The target is fructose-like phosphotransferase enzyme IIB component 2, from Bacillota.

Target sequence: MNIIAVTSCATGIAHTYMAATAIKKACRKKGYTCKVEMQGALGIEHELCVKDIEEADMIIFANDVGVLKSQRFEGYEDKIKHTNPHKVVKDPNSIFE

Starting binder sequence: GLNDVEMKFLKEFQPRQKVIVDDFRAQPRPISAATVKRFLRKTVRAGRELLKKYPEAKELARKLINIGMMALIKKAAKIKAQN

Here is the predicted structure of the unmutated complex.
């Protein structure tokens, strides 16, 4: 499976980074490919391209603020799972529930 | 995932890191090496102070301090490239 994610947190870059790390680790344990874009105080890091979005089997939004450049994801709503950074860092496997 | 102590550390570290980053972004240009060093020290201090309260979070503290310092270094480099 090809997993992509966006992490975005109002409380700062630490939650965003830790959520991204948790998602990557959970995907690695399942043998899934994983790309995670981080949105925070330094802007967007590891920005997902059109090809990444088109090829994804699952899209994870781990955010507690609005996702920047959300227009990229129009038409892919059926693949999007919504969660938040706190839940992901506490229970990373919840992304697969 | 993170255990309860680590979740508490993260929850308390995040607002301290946000203040440090916001203050750094507000520093007058050009950003001096002394200013960068001062903010790196603020990041280390914030992590070490919380580690006294949550000593079991030592590995997480090390990771978060490193993330915070690298974020400041990257921001400083971007600011210099724009000027």
């Amino acid at each position: 499976m090809n997993i992509i994610a966006v992490t975005s947190c109002a409380t700062g870059i630490a939650h965003t980074y830790m959520a991204a790390t948790a998602i990557k680790k959970a995907c690695r344990k399942k043998g899934y490919t994983c790309k995670v874009e981080m949105q925070g105080a330094l802007g967007i890091e590891h920005e997902l391209c059109v090809k990444d979005i088109e090829e994804a089997d699952m899209i994870i939004f781990a955010n507690d603020v609005g996702v920047l450049k959300s227009q990229r994801f129009e038409g892919y709503e059926d693949k999007i799972k919504h969660t938040n950074p706190h839940k992901v860092v506490k229970d990373p496997n919840s992304i697969f529930e | 995932g993170l255990n309860d102590v680590e979740m508490k550390f993260l929850k308390e570290f995040q607002p301290r890191q946000k203040v440090i980053v916001d203050d750094f972004r507000a520093q007058p240009r050009p950003i001096s090496a002394a200013t960068v060093k001062r903010f790196l020290r603020k990041t280390v201090r914030a992590g070490r102070e919380l580690l006294k309260k949550y000593p079991e979070a030592k590995e997480l503290a090390r990771k978060l301090i490193n993330i915070g310092m690298m974020a400041l270094i990257k921001k400083a480099a971007k600011i210099k490239a724009q000027n």

Nothing here has been measured: all structures and effects on binding are computed predictions.

The first design makes the swap D4Y in binder helix 1, where the aspartate forms a salt bridge with target K90. The swap is predicted to impair binding, and no reliable bound arrangement emerges. The bulky ring may be hard to accommodate, so this alone does not show that the salt bridge matters. The starting binder remains the parent sequence.

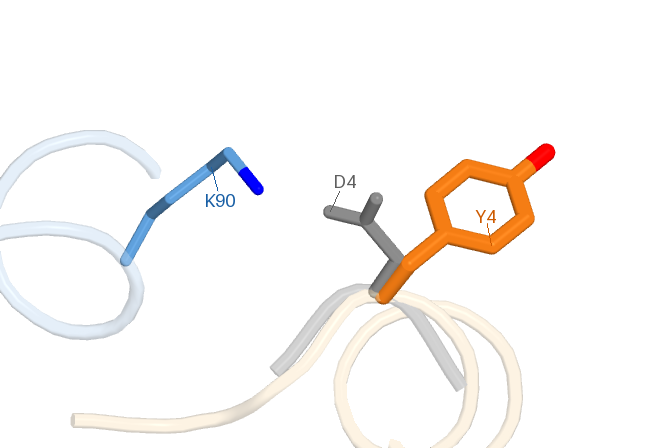
D4Y overlaid on the parent's pose near target K90, with the old side chain gray, the new one orange and the target blue. These views use one predicted model apiece and draw its polar contacts as dashes; the text goes by what most predictions agree on, which may be fewer bonds.

Q14D changes a helix 1 glutamine that rests against target G12 and H15. This design is predicted to bind far more tightly and becomes the parent sequence. The aspartate hydrogen-bonds to the backbone of target I13, A14 and H15 and to the H15 side chain. Binder P15 also meets target T11, while binder Q17 loses its bond to target A14. Here a target loop runs into a helix, and the exposed backbone NH groups typical of a helix's first turn probably suit a carboxylate.

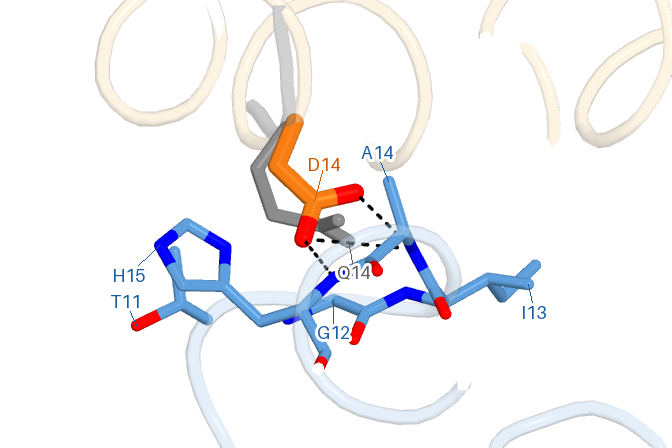
Q14D with target T11, G12, I13, A14 and H15.

In helix 3, K78V replaces a lysine that hydrogen-bonds to the backbone of target L42. The swap is predicted to be harmless, but is not kept. Valine makes no lasting contact, suggesting that this bond adds little.

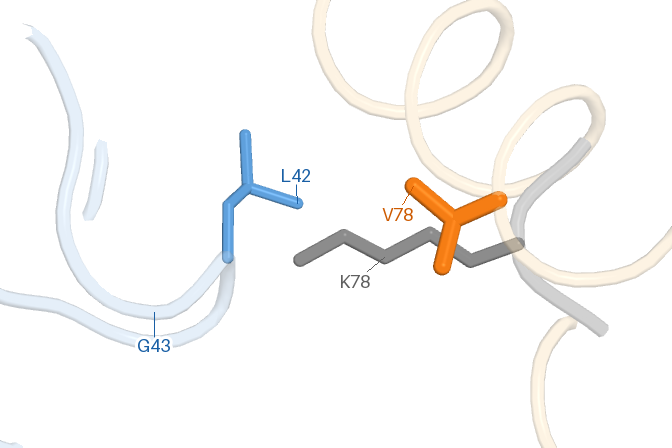
K78V with target L42 and G43.

L64Y alters a helix 3 leucine lying against target M18. It is computed to be strongly unfavorable, and leucine stays. The binder can no longer be placed with confidence, perhaps because this nonpolar contact has no room for a larger ring with a polar tip.

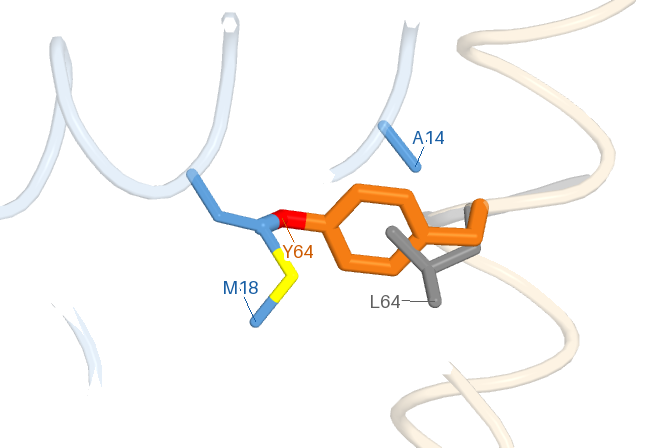
L64Y with target A14 and M18.

K75L, also in helix 3, replaces a lysine that only grazes target L42. The swap is predicted to improve binding and is carried forward. Leucine settles against target L42, and binder R25 gains a hydrogen bond to the backbone of target A41. A nonpolar side chain is plausibly the better partner for the target's leucine.

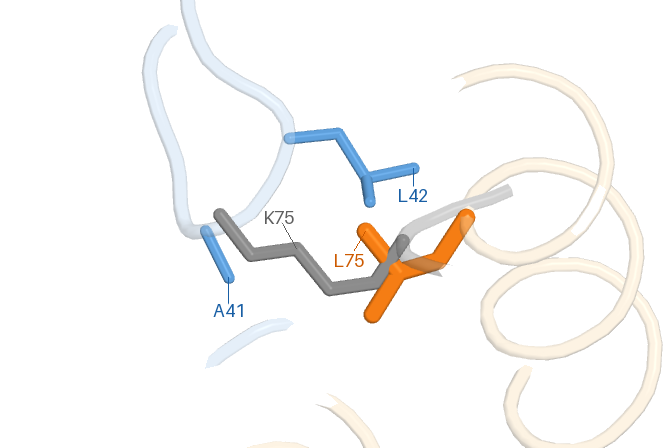
K75L with target A41 and L42.

D14W puts tryptophan in place of the aspartate bonded to target I13, A14 and H15. The design is expected to be a much weaker binder and is set aside. No convincing complex forms, probably because the large indole cannot accept the hydrogen bonds that the carboxylate does.

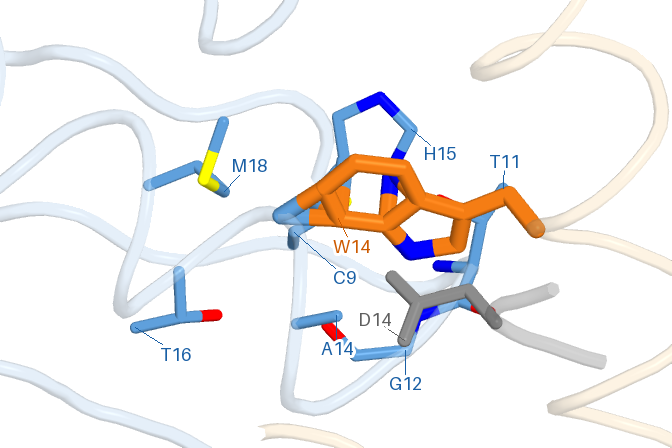
D14W with target residues including T11, G12, A14 and H15.

At the binder's N-terminus, G1Y replaces a glycine that brushes target V89, K90 and P92. This design is predicted to bind far more weakly, so glycine stays. Tyrosine lies against target M18, A22, K25, V89 and P92 and makes a backbone hydrogen bond with target K90. Elsewhere, binder K11 meets target H86, but binder L75 leaves target L42. The contacts do not readily explain so large a penalty.

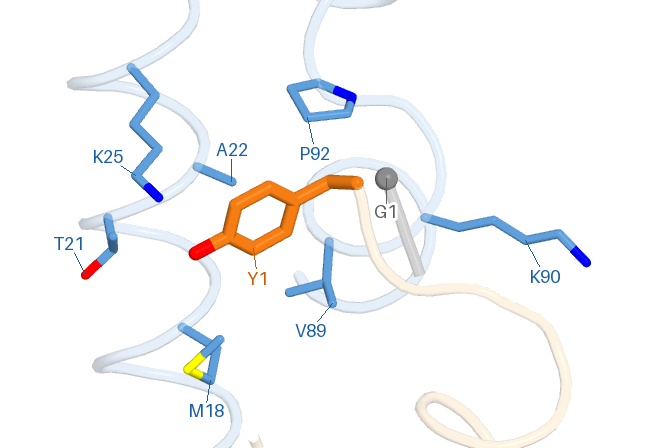
G1Y with target residues including M18, A22, K25, V89 and P92.

K11D reverses the charge of a helix 1 lysine that scarcely reaches target H15. It is computed to be favorable and joins the parent sequence. Aspartate hydrogen-bonds to target H15 and H86, and these histidines probably prefer a short acceptor to a long, positive side chain.

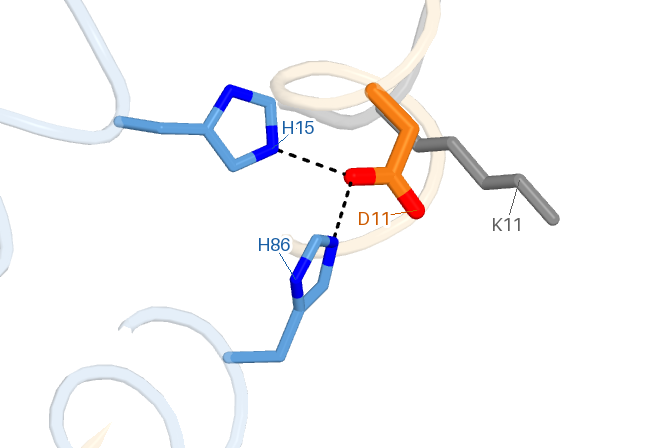
K11D with target H15 and H86.

G1Y is next made on the parent carrying D11, where glycine again skims target V89, K90 and P92. The swap is predicted to be harmful and is dropped. Tyrosine contacts target M18, A22, V89 and P92 and bonds through its backbone to target K90. No contact is lost, so the cause is unclear; a larger interface is not necessarily a better one.

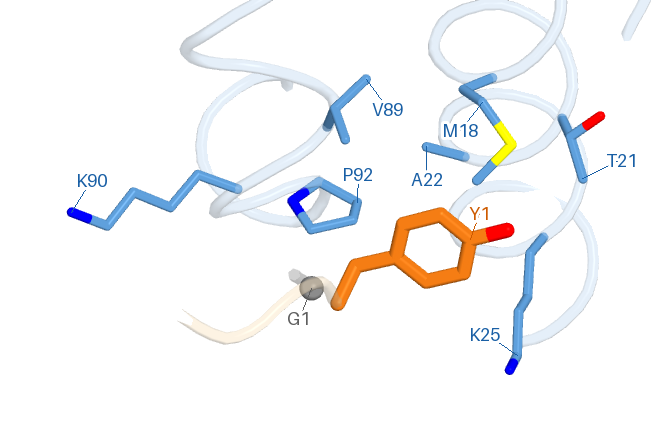
G1Y with target residues including M18, A22, V89, K90 and P92.

One design combines L2K and D14L. Binder L2, in the N-terminal loop, touches target M18 and V89 and shares a backbone hydrogen bond with the latter, while binder D14 bonds to target I13, A14 and H15. The pair is predicted to impair binding severely and is discarded. No dependable pose results. Adding charge at a nonpolar contact and removing it from a polar one could each be costly, but their effects cannot be separated.

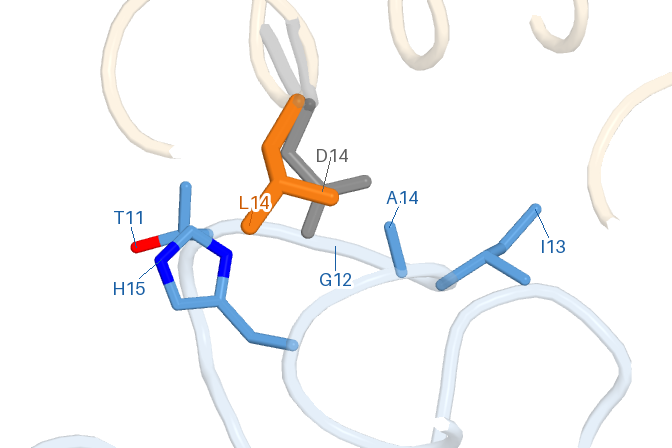
D14L overlaid on the parent's pose beside target T11 through H15.

I67F enlarges a helix 3 residue that leans on target Y17. Predicted binding is about the same, and isoleucine is retained. The ring reaches target I13 and A14 as well as Y17, and binder L10 gains target M18. However, binder K63 loses target M18 and binder A71 loses target I13, so gains and losses may cancel.

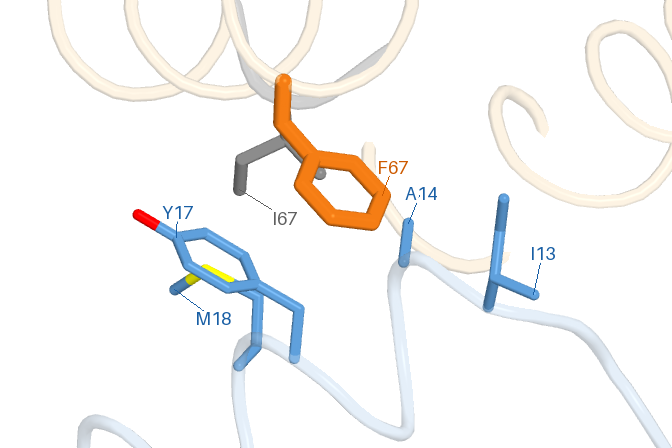
I67F with target I13, A14, Y17 and M18.

K18I and K78R are made together. Binder K18, in helix 1, lightly touches target T11, and binder K78 bonds to the backbone of target L42. The combination is computed to be highly unfavorable and is not adopted. Isoleucine meets target G12 and I13, while arginine keeps the bond and rests against target L42. Despite other small gains, binder D14 loses target T11, and binder K63 and L64 lose target M18. This rearrangement may be the cost, though neither swap can be blamed alone.

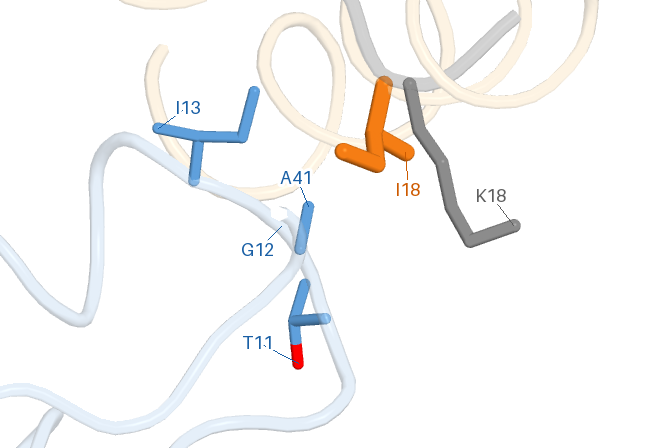
K18I with target T11, G12, I13 and A41.

D14E lengthens the acidic side chain bonded to target I13, A14 and H15. The swap is computed to be roughly neutral, leaving the parent sequence unchanged. Glutamate preserves those bonds and adds one to the backbone of target G12. Binder K18 replaces P15 against target T11, and binder K63 leaves target M18. The carboxylate appears to matter more than its exact reach.

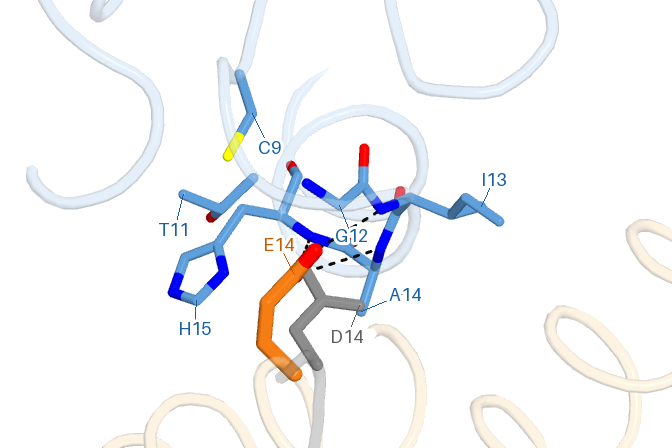
D14E with target C9 and T11 through H15.

L10Y and D14Y place two tyrosines in helix 1. The leucine sits against target A14 and H15, next to the aspartate's hydrogen bonds. This design is expected to be a far weaker binder and is rejected. Its placement on the target is uncertain. Losing the carboxylate is a likely cause, although crowding at binder position 10 may contribute.

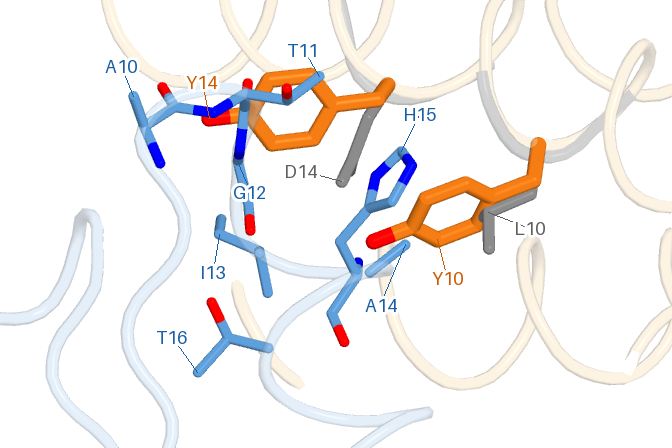
L10Y and D14Y overlaid on the parent's pose beside target A10 through T16.

D4Q substitutes a neutral amide for the aspartate paired with target K90. The swap is predicted to be harmless, and the parent keeps D4. Glutamine finds no steady partner, and binder K18 takes over from D14 and P15 against target T11. The salt bridge thus seems dispensable, which points to the tyrosine itself as the trouble with D4Y.

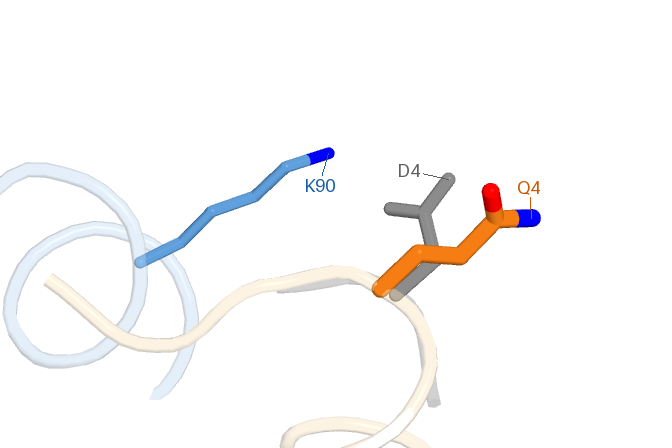
D4Q with target K90.

Another design pairs D14E with V21M, both in helix 1. The aspartate bonds to target I13, A14 and H15, while the valine makes glancing contact with target I13. Together the swaps are predicted to improve binding, and both are kept. Glutamate maintains the bonds, and methionine only brushes target L42. Since D14E alone changes little, methionine probably contributes, by itself or with the glutamate, but the contacts do not show how.

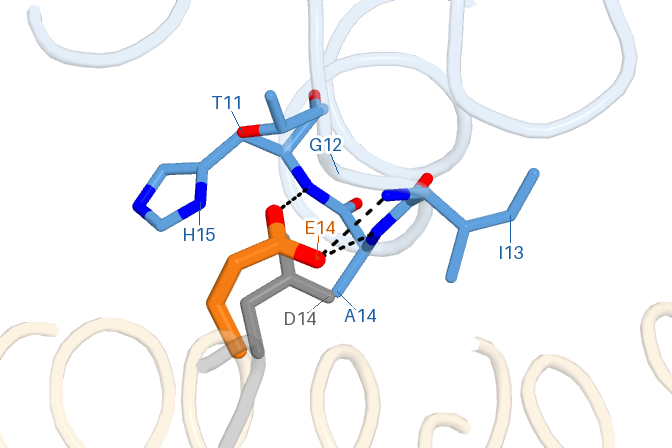
D14E with target T11, G12, I13, A14 and H15.

D11V replaces the helix 1 aspartate, which in this parent hydrogen-bonds to target H15. The design is predicted to bind much more weakly, and aspartate stays. Valine makes only faint contact with target H15 and H86. Its side chain cannot hydrogen-bond, supporting the inference that these histidines favor an acceptor.

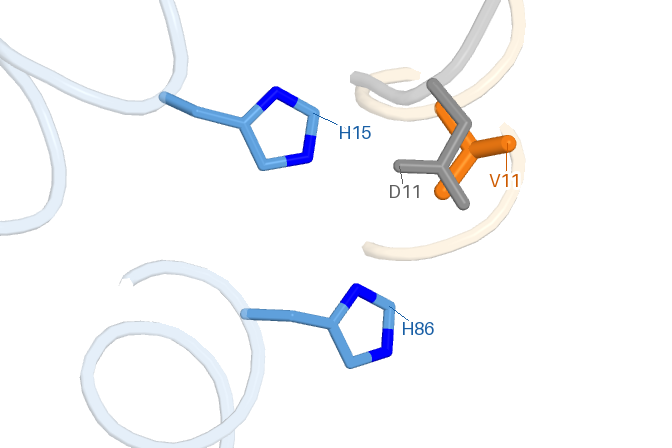
D11V with target H15 and H86.

The best design of the series carries K11D, Q14E, V21M and K75L. Its interface is modelled with confidence, and it is predicted to bind far more tightly than the starting binder.

Final binder sequence: GLNDVEMKFLDEFEPRQKVIMDDFRAQPRPISAATVKRFLRKTVRAGRELLKKYPEAKELARKLINIGMMALIKLAAKIKAQN

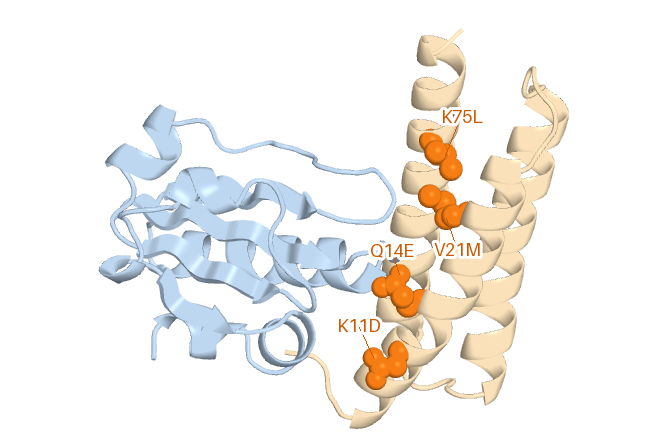
The whole final complex, with the target pale blue, the binder pale orange and the side chains that differ from the start as orange spheres.

Above all, the predictions favor a carboxylate at binder position 14, either aspartate or glutamate, facing the backbone of target I13 through H15. They also favor aspartate at binder position 11, beside target H15 and H86. Around this polar center they favor nonpolar side chains: binder L64 against target M18, binder L75 against target L42, and binder M21 in company with E14. Binder L2, M7, L10, L60, I67 and K74 supply further modelled contacts, whereas the bonds made by binder D4 and K78 appear optional.

The predictions disfavor aromatic or aliphatic replacements for the acid at binder position 14, valine or lysine at 11, tyrosine at 1, 4 or 64, and the pairing of K18I with K78R. On this target, they reward matching the local chemistry more consistently than adding bulk.